# Designing a minibinder for a Rothia tetratricopeptide repeat protein

A tryptophan stands on one helix of this target, its broad ring offering a surface for a partner to lean on. Around it lie phenylalanines and charged side chains, making the site a patchwork of oily and polar ground. The target is a tetratricopeptide repeat protein from Rothia, or possibly one domain of it.

Target sequence: MPRIINHKEFQAEFKGDPYFEAIELMWSGKAEKAMILLKPETSFRARTLQAEALARLGDFEVSFQAYRNLIDEFSGTSREATIRQHFGKALFLAQKINDALKQFELAYKLRRSFGADASLIESSVMAIKRCQEMLDMEVHINRT

Starting binder: MKLTKEEVKEILKEKLWNVIDVFLDWHDFEPNPLSEEEIEKELQEIFEEYNKKFDEIDEMYKGE

Predicted complex (target, then binder):
């Protein structure tokens, strides 16, 4: 597949923000390079991207622990919802569908409670629905 | 009380991240997801729009 984003032009127009380059690297399958770029960063977003990169590299337990640490730190804030949504996606990638569903449901409840934008709430609903479909499919197969 | 430049930029960054998160979630869970080409184009458009907004904030706070 030919690339349609010019990495040089893309980076030059965004004021040297390493987080968007990290997303591009993870999107193109270069999560190790994304981790190197993010290593000096300690912001909330950098930490969530680091946990995501760990999951993409298959280091699931390290990723899950990073998400749990973030949840503990930001508990009771709107950022907890963001963390739980990303944690759910990591669990989904690890094929832990029941655990992913629990995280997406918690993210949904938090987003409703904080009055998040409708589009954020709907993204949690979609994730819940996808998990339920996969779980229903497993039960159906086991009973037939 | 007037928000500092840094506070305004932080609010704008949070909005940008919400837009990106929603977009990527829809891609991950939508039955008919966008093509890779469409995703890259939309991400580029989002980043370009927000780059302009960051420049406007810098200009607004020039000399402060």
């Amino acid at each position: 597949m030919p690339r349609i984003i010019n990495h040089k032009e893309f980076q030059a127009e965004f004021k040297g923000d390493p987080y968007f380059e990290a997303i591009e690297l993870m999107w193109s399958g270069k999560a190790e390079k994304a981790m190197i770029l993010l290593k000096p960063e300690t912001s909330f977003r950098a930490r969530t991207l680091q946990a995501e990169a760990l999951a993409r590299l298959g280091d699931f337990e390290v990723s899950f622990q990073a998400y749990r640490n973030l949840i503990d730190e930001f508990s009771g804030t709107s950022r907890e919802a963001t963390i739980r949504q990303h944690f759910g996606k990591a669990l989904f990638l690890a094929q832990k569908i029941n655990d992913a569903l629990k995280q997406f449901e918690l993210a949904y409840k938090l987003r409703r409670s904080f009055g998040a934008d409708a589009s954020l709430i709907e993204s949690s609903v979609m994730a819940i629905k996808r998990c339920q479909e996969m779980l229903d499919m497993e039960v159906h197969i086991n009973r037939t | 009380m007037k928000l500092t430049k840094e506070e305004v930029k932080e609010i704008l960054k949070e909005k940008l991240w919400n837009v990106i998160d929603v977009f990527l979630d829809w891609h991950d869970f939508e039955p008919n997801p966008l093509s890779e080409e469409e995703i890259e184009k939309e991400l580029q458009e989002i980043f370009e729009e927000y780059n302009k907004k960051f420049d406007e904030i810098d200009e607004m706070y020039k000399g402060e």

All structures and binding effects described here are predicted by computation, and none is measured.

The binder has 64 residues and meets the target with two helices. Helix 1 runs past target R45, K89 and W27, while helix 2 lies against target W27, F20 and F14. Each variant is made from, and compared with, the best design so far, called the baseline. Mutations are always in the binder.

## Helix 1 and the target's arginines

Q: What does W17->F, in helix 1, do to the starting design?

A: It is predicted to leave binding about the same. Binder W17 rests against target Y19, F20, I23 and R45, and the smaller ring keeps these neighbors except F20. Tryptophan's extra bulk seems to add little. The starting design remains the baseline.

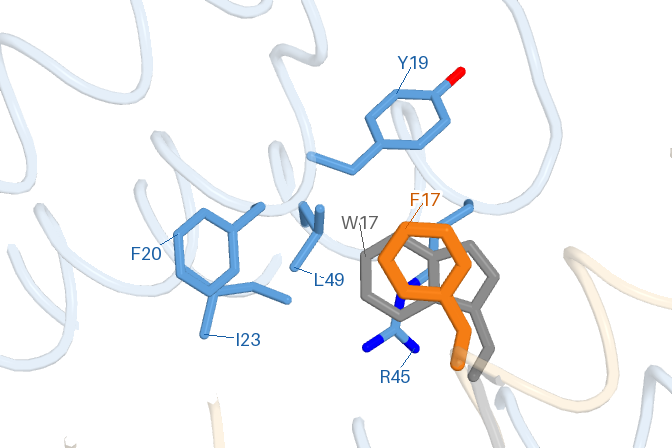
Binder W17->F beside target Y19, F20, I23 and R45, with the old side chain in gray, the new one in orange and target residues in blue. The close-ups each come from a single predicted structure, whose polar contacts are dashed; the description keeps to bonds found in a majority of the models.

Q: What if W17->F comes together with F47->Y and N51->D in helix 2?

A: The combination is computed to be neutral, and the baseline stays. This time binder F17 keeps the tryptophan's neighbors, and Y47 lies on target F10 and F20 as phenylalanine does. Binder D51 only grazes target F14, where asparagine rests on both E13 and F14. Small individual effects could be cancelling.

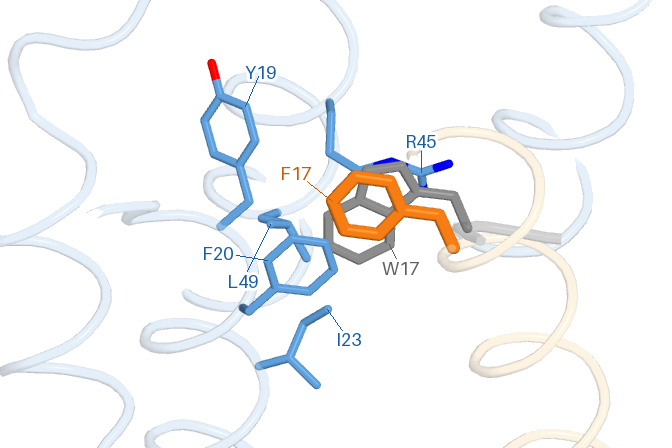
Binder W17->F with target Y19, F20, I23 and R45.

Q: How does E14->D, a shorter acid in helix 1, fare?

A: Predicted binding hardly moves, so the mutation is not kept. Binder E14 merely brushes target R79, and aspartate makes no lasting contact. There appears to be little to lose at this edge.

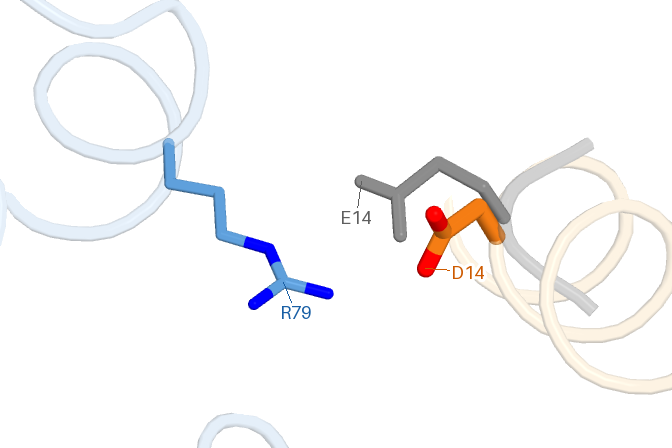
Binder E14->D near target R79.

Q: What happens when W17->E replaces the ring with an acid?

A: This mutation is predicted to strengthen binding, and the variant becomes the baseline. Binder E17 gives up target Y19 and I23, stays against F20 and R45, and forms a salt bridge with R45. Binder N18 also gains a hydrogen bond to that arginine. Pairing opposite charges is a plausible benefit, though shedding the bulky ring may matter too.

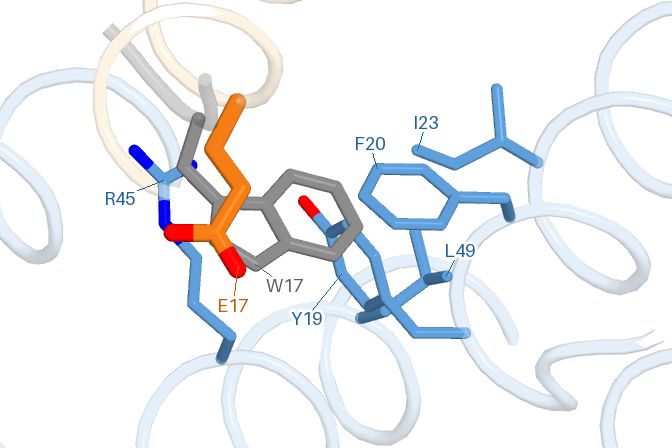
Binder W17->E among target Y19, F20, I23 and R45.

## Helix 2 and the neighborhood of target F20

Q: What comes of F47->M, a flexible chain in place of a ring?

A: The variant is expected to bind about as well, and is set aside. In this baseline, binder F47 touches target F20, while methionine reaches F14 as well. Wider contact alone brings no evident reward.

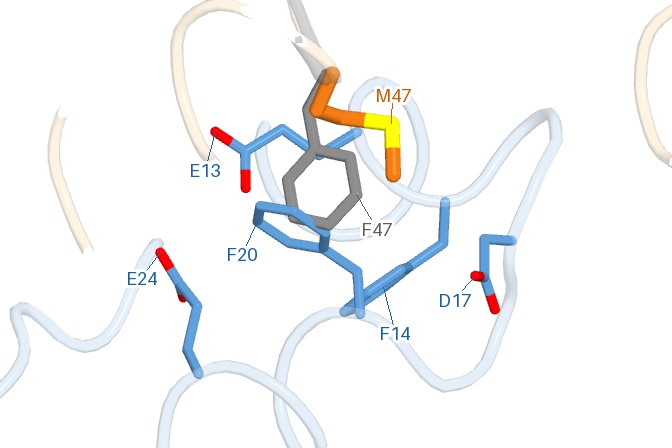
Binder F47->M near target F14 and F20.

Q: Does reversing a charge with D55->K, further along helix 2, matter?

A: No real change in binding is predicted, and D55 stays. Neither side chain holds a steady contact with the target, which probably explains the indifference.

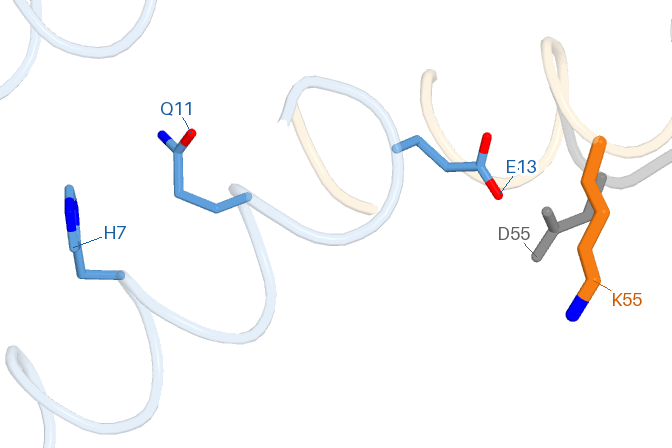
Binder position 55, changed by D55->K, with target H7, Q11 and E13.

Q: Back in helix 1, what is the effect of D21->M?

A: It is computed to be unfavorable, so D21 remains. The aspartate forms a salt bridge with target R45 and a hydrogen bond to H86. Methionine simply leans on H86, and binder N18 loses its hydrogen bond to R45. New salt bridges appear elsewhere, from binder E10 to target R45 and binder D28 to target R56, but apparently cannot replace a well-placed acid.

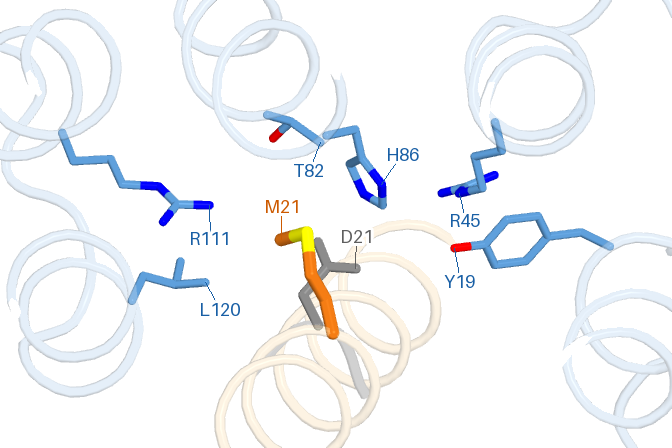
Binder D21->M with target R45 and H86.

Q: How does the design respond to F47->K?

A: It is predicted to bind better, and this variant is the new baseline. Lysine's long hydrocarbon stem lies on target F14 and F20, where the ring touches only F20. The whole binder also shifts: its K13 and L16 move from target F20 to G16, its E17 leaves F20, and its I20 meets target D17. Methionine reaches the same phenylalanines without a gain, so the new seating or the positive charge may be responsible.

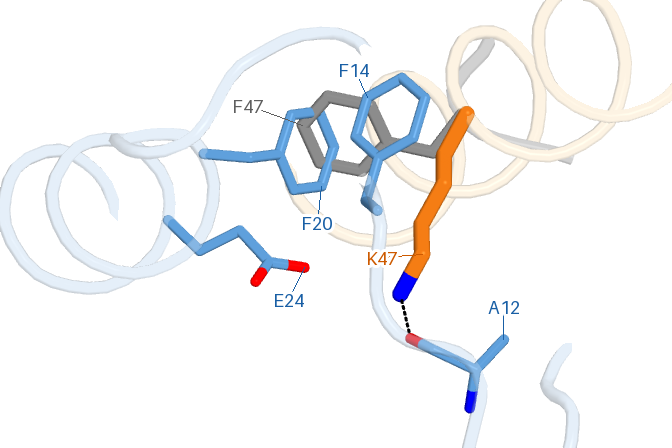
Binder F47->K with target F14, F20 and E24.

## Helix 1, from the target's loop to K89

Q: What does K13->R, one base for another, achieve?

A: Its computed effect is negligible, and the baseline is unchanged. Arginine keeps lysine's contact with target G16 and adds a hydrogen bond to the backbone of K15, while binder I20 parts from target D17. A hydrogen bond at the rim often earns little, since water can supply one too.

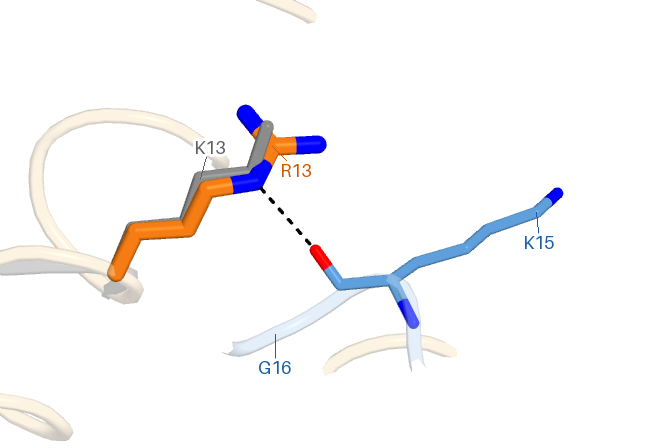
Binder K13->R beside target K15 and G16.

Q: And I20->M, which exchanges a branched chain for a straight one?

A: This is predicted to weaken binding, and I20 is retained. Both side chains sit on target F20 and I23, but only isoleucine also touches D17. Binder F54 and D55 pick up contacts with target K15, to no net benefit. The stiffer isoleucine may fit this oily patch more snugly.

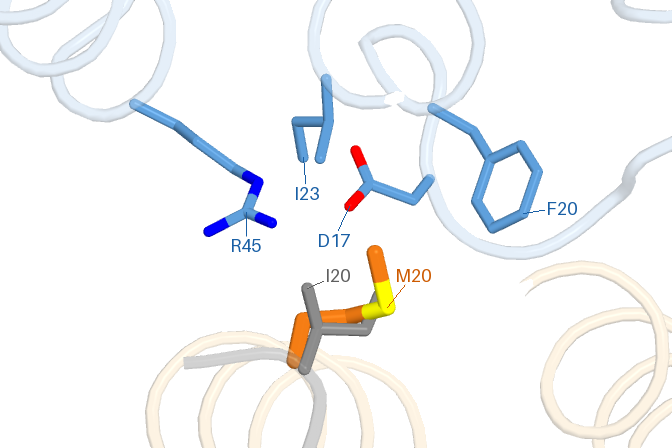
Binder I20->M against target D17, F20 and I23.

Q: What follows from E17->L?

A: The variant is expected to be a weaker binder and is dropped. Since the shift in seating, binder E17 rests on target R45 without a salt bridge. Leucine keeps that contact and adds target D17. Elsewhere, binder I20 leaves target D17 and binder D28 loses a hydrogen bond to target W27, while binder N51 gains hydrogen bonds to the target's backbone. These mixed changes offer no clear cause.

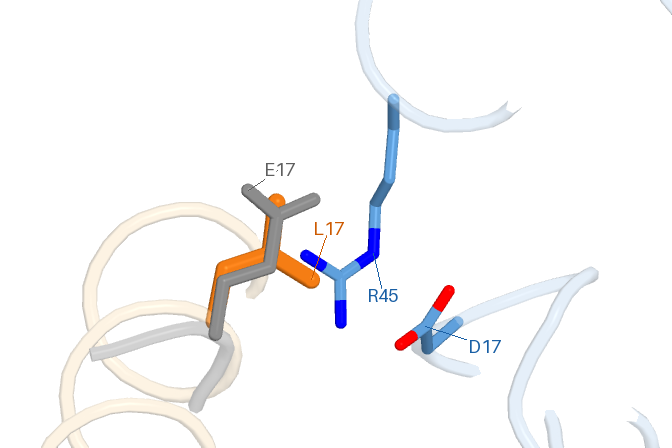
Binder E17->L between target D17 and R45.

Q: How does the same substitute do in helix 2, as K47->L?

A: It is predicted to diminish binding, so K47 stays. Leucine touches target F10 instead of F14 and F20, and the binder shifts again, with its L16 returning from target G16 to F20. Lysine is the only positively charged residue tried here, and it may help hold a seating that the uncharged ones do not.

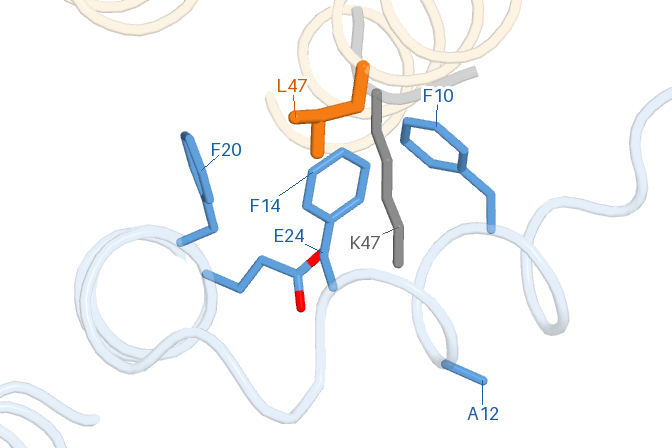
Binder K47->L with target F10, F14 and F20.

Q: What is the result of D25->S, a small neutral residue in helix 1?

A: The variant is predicted to bind worse and is not adopted. Binder D25 hydrogen-bonds to target Q85 and S123 and forms a salt bridge with K89. Serine only skims K89. It is polar, but seems to lack the reach and charge that this cluster calls for.

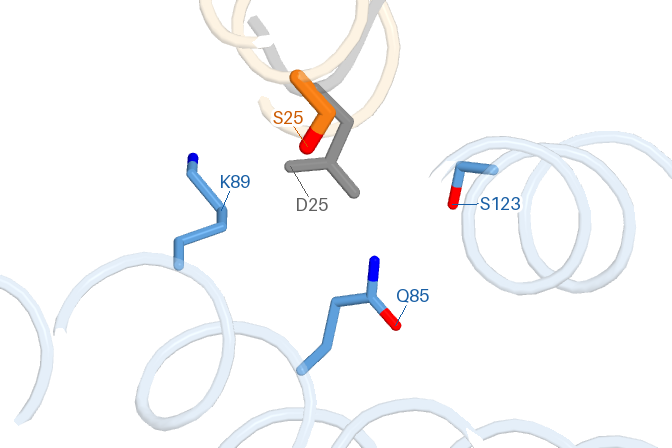
Binder D25->S facing target Q85, K89 and S123.

Q: What about E17->I, a chain that branches close to the backbone?

A: Binding is predicted to hold roughly steady, and E17 stays. Isoleucine rests on target R45 just as glutamate does. An acid therefore seems optional in this seating, and lost charge alone cannot explain leucine's result. Side-chain shape may be what separates the two isomers.

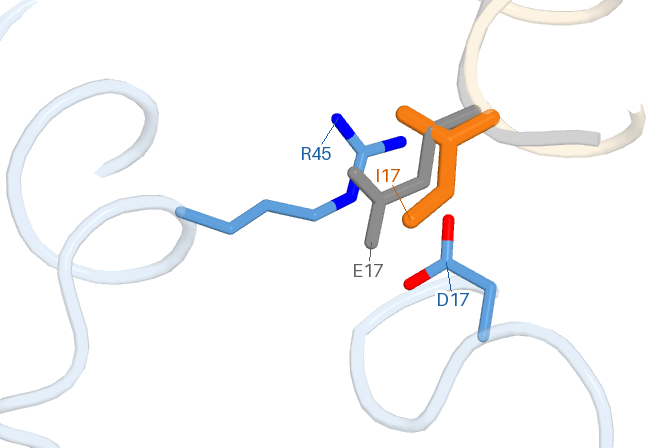
Binder E17->I near target D17 and R45.

## Around target W27, E24 and R130

Q: What happens when H27->V in helix 1 joins E40->I and Q44->D in helix 2?

A: Together they are computed to be favorable, and all enter the baseline. Binder V27 settles on target W27, which histidine scarcely reaches. Binder I40 keeps the contact with target E24 without glutamate's like charge. Conversely, binder D44 trades a hydrogen bond to E24 for a possible repulsion, and binder D28 loses its hydrogen bond to target W27. Better nonpolar packing may outweigh these costs, but no mutation can be credited separately.

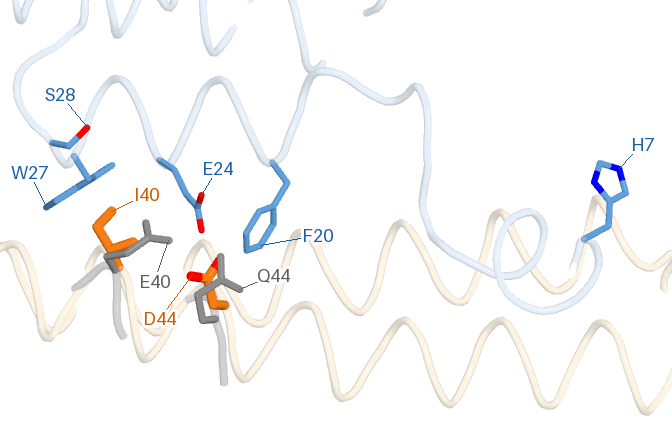
Binder E40->I and Q44->D near target E24, W27 and S28.

Q: What does a larger side chain do in helix 2, with L43->F?

A: It is predicted to weaken binding, and leucine is kept. Binder L43 sits on target F20, while phenylalanine spreads onto I23 and E24 as well. However, binder I39 comes away from target W27, and binder D28 approaches both the acidic target E52 and the basic R56. The ring may disturb the fit of its neighbors.

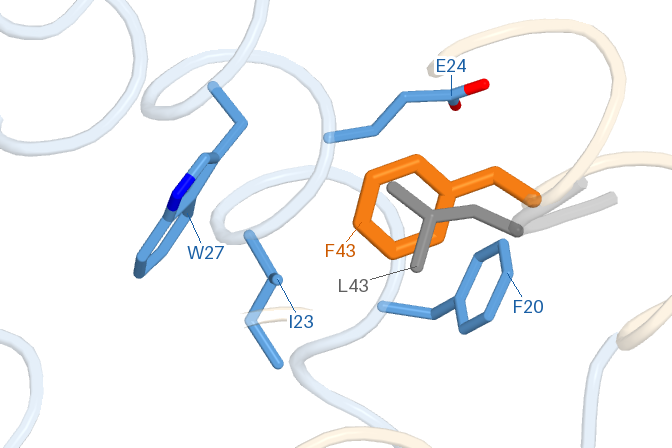
Binder L43->F over target F20, I23 and E24.

Q: And a larger side chain in helix 1, with L24->W?

A: This variant is expected to be a far weaker binder, and the baseline stands. Binder L24 lies against target W27. Tryptophan touches that residue too, and extends to target I23, M26 and E52. The longer reach probably reflects crowding, with a large ring pushed into a space that suits leucine.

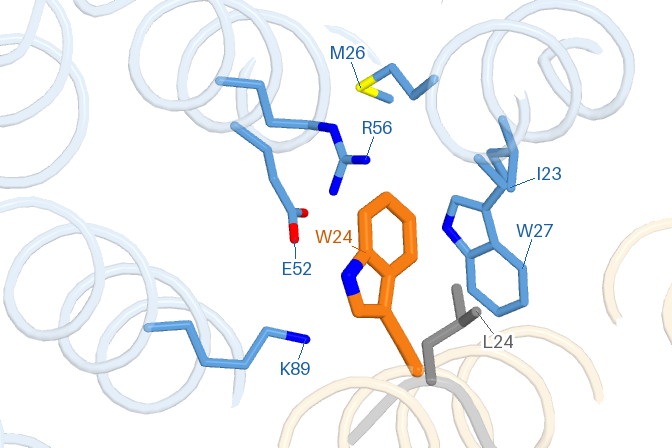
Binder L24->W among target I23, M26, W27 and E52.

Q: What does removing a side chain do, with E30->G in the loop after helix 1?

A: It is predicted to boost binding, and G30 is carried into the baseline. Glutamate rests on target M126, whereas glycine gives up that contact and hydrogen-bonds to R130 through its backbone. Glycine allows backbone angles that other residues resist, which may let the loop turn toward the arginine.

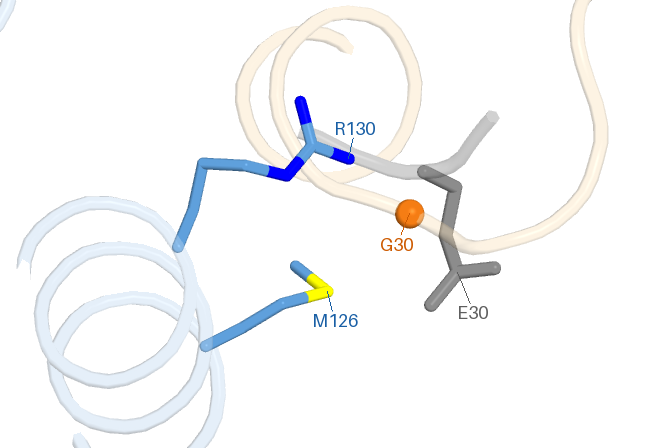
Binder E30->G with target M126 and R130.

Q: How does a positive charge fare in helix 2, with L43->K?

A: The variant is predicted to bind far worse and is discarded. Binder L43 now rests on target F20 and E24. Lysine keeps both, reaches W27 and forms a salt bridge with E24. Yet binder I40 leaves target E24, binder E36 leaves target S28, and binder F29 loses a backbone hydrogen bond to target R130. Burying a charge may cost more than the bridge repays, and, like phenylalanine, lysine seems to unsettle the surrounding fit.

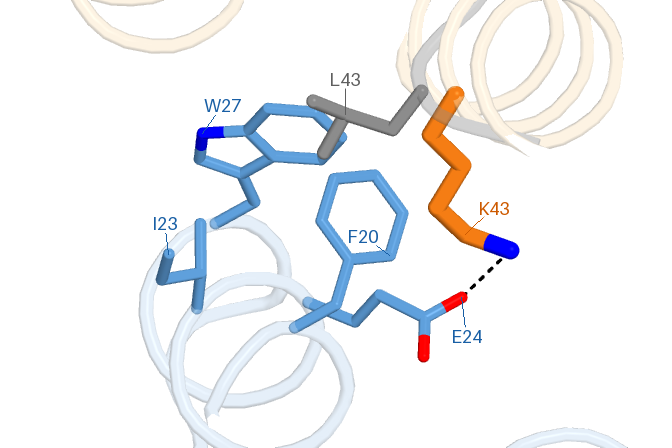
Binder L43->K beside target F20, E24 and W27.

## The whole interface

The best design carries W17->E, H27->V, E30->G, E40->I, Q44->D and F47->K. It is predicted to bind far better than the starting design, and its interface is modelled with confidence.

Final binder: MKLTKEEVKEILKEKLENVIDVFLDWVDFGPNPLSEEEIIKELDEIKEEYNKKFDEIDEMYKGE

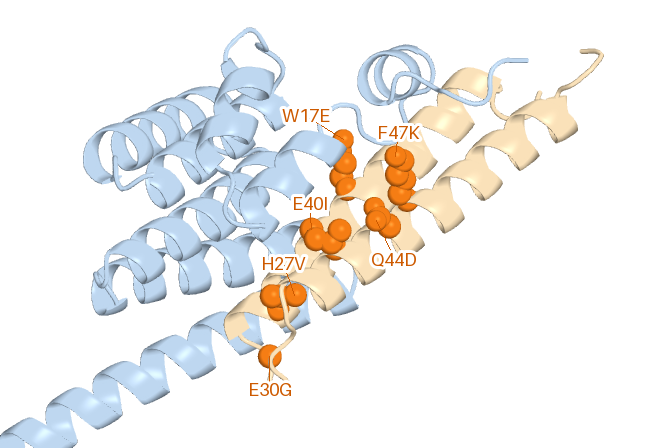
The final complex, with the target in pale blue, the binder in pale orange and side chains that differ from the start as orange spheres.

## What this target wants

The predictions favor acids at binder positions 21 and 25, the first paired with target R45 and the second with target K89, Q85 and S123. Over target F20, I23, E24 and W27, they favor medium-sized aliphatic side chains: binder I20, L24 and L43. Binder V27 and I40 fit that pattern, though they are tested only together and alongside D44.

At the edges, the predictions favor lysine at binder position 47, on target F20, and glycine at 30, with its backbone toward target R130. Position 17 does well with glutamate or isoleucine, and less well with leucine. Binder F29 nestles among target K89, F92, F104, M126, A127 and R130, and binder D28 pairs with target K89. Both look important, but neither is varied. The changes tried at binder positions 13, 14 and 55 make little computed difference.

The changes to avoid, by these predictions, are removing the acid at binder position 21 or 25, placing methionine at 20 or leucine at 47, adding bulky rings at 24 or 43, and putting lysine at 43. An extra contact, even a salt bridge, appears worthwhile only when the rest of the interface stays well fitted.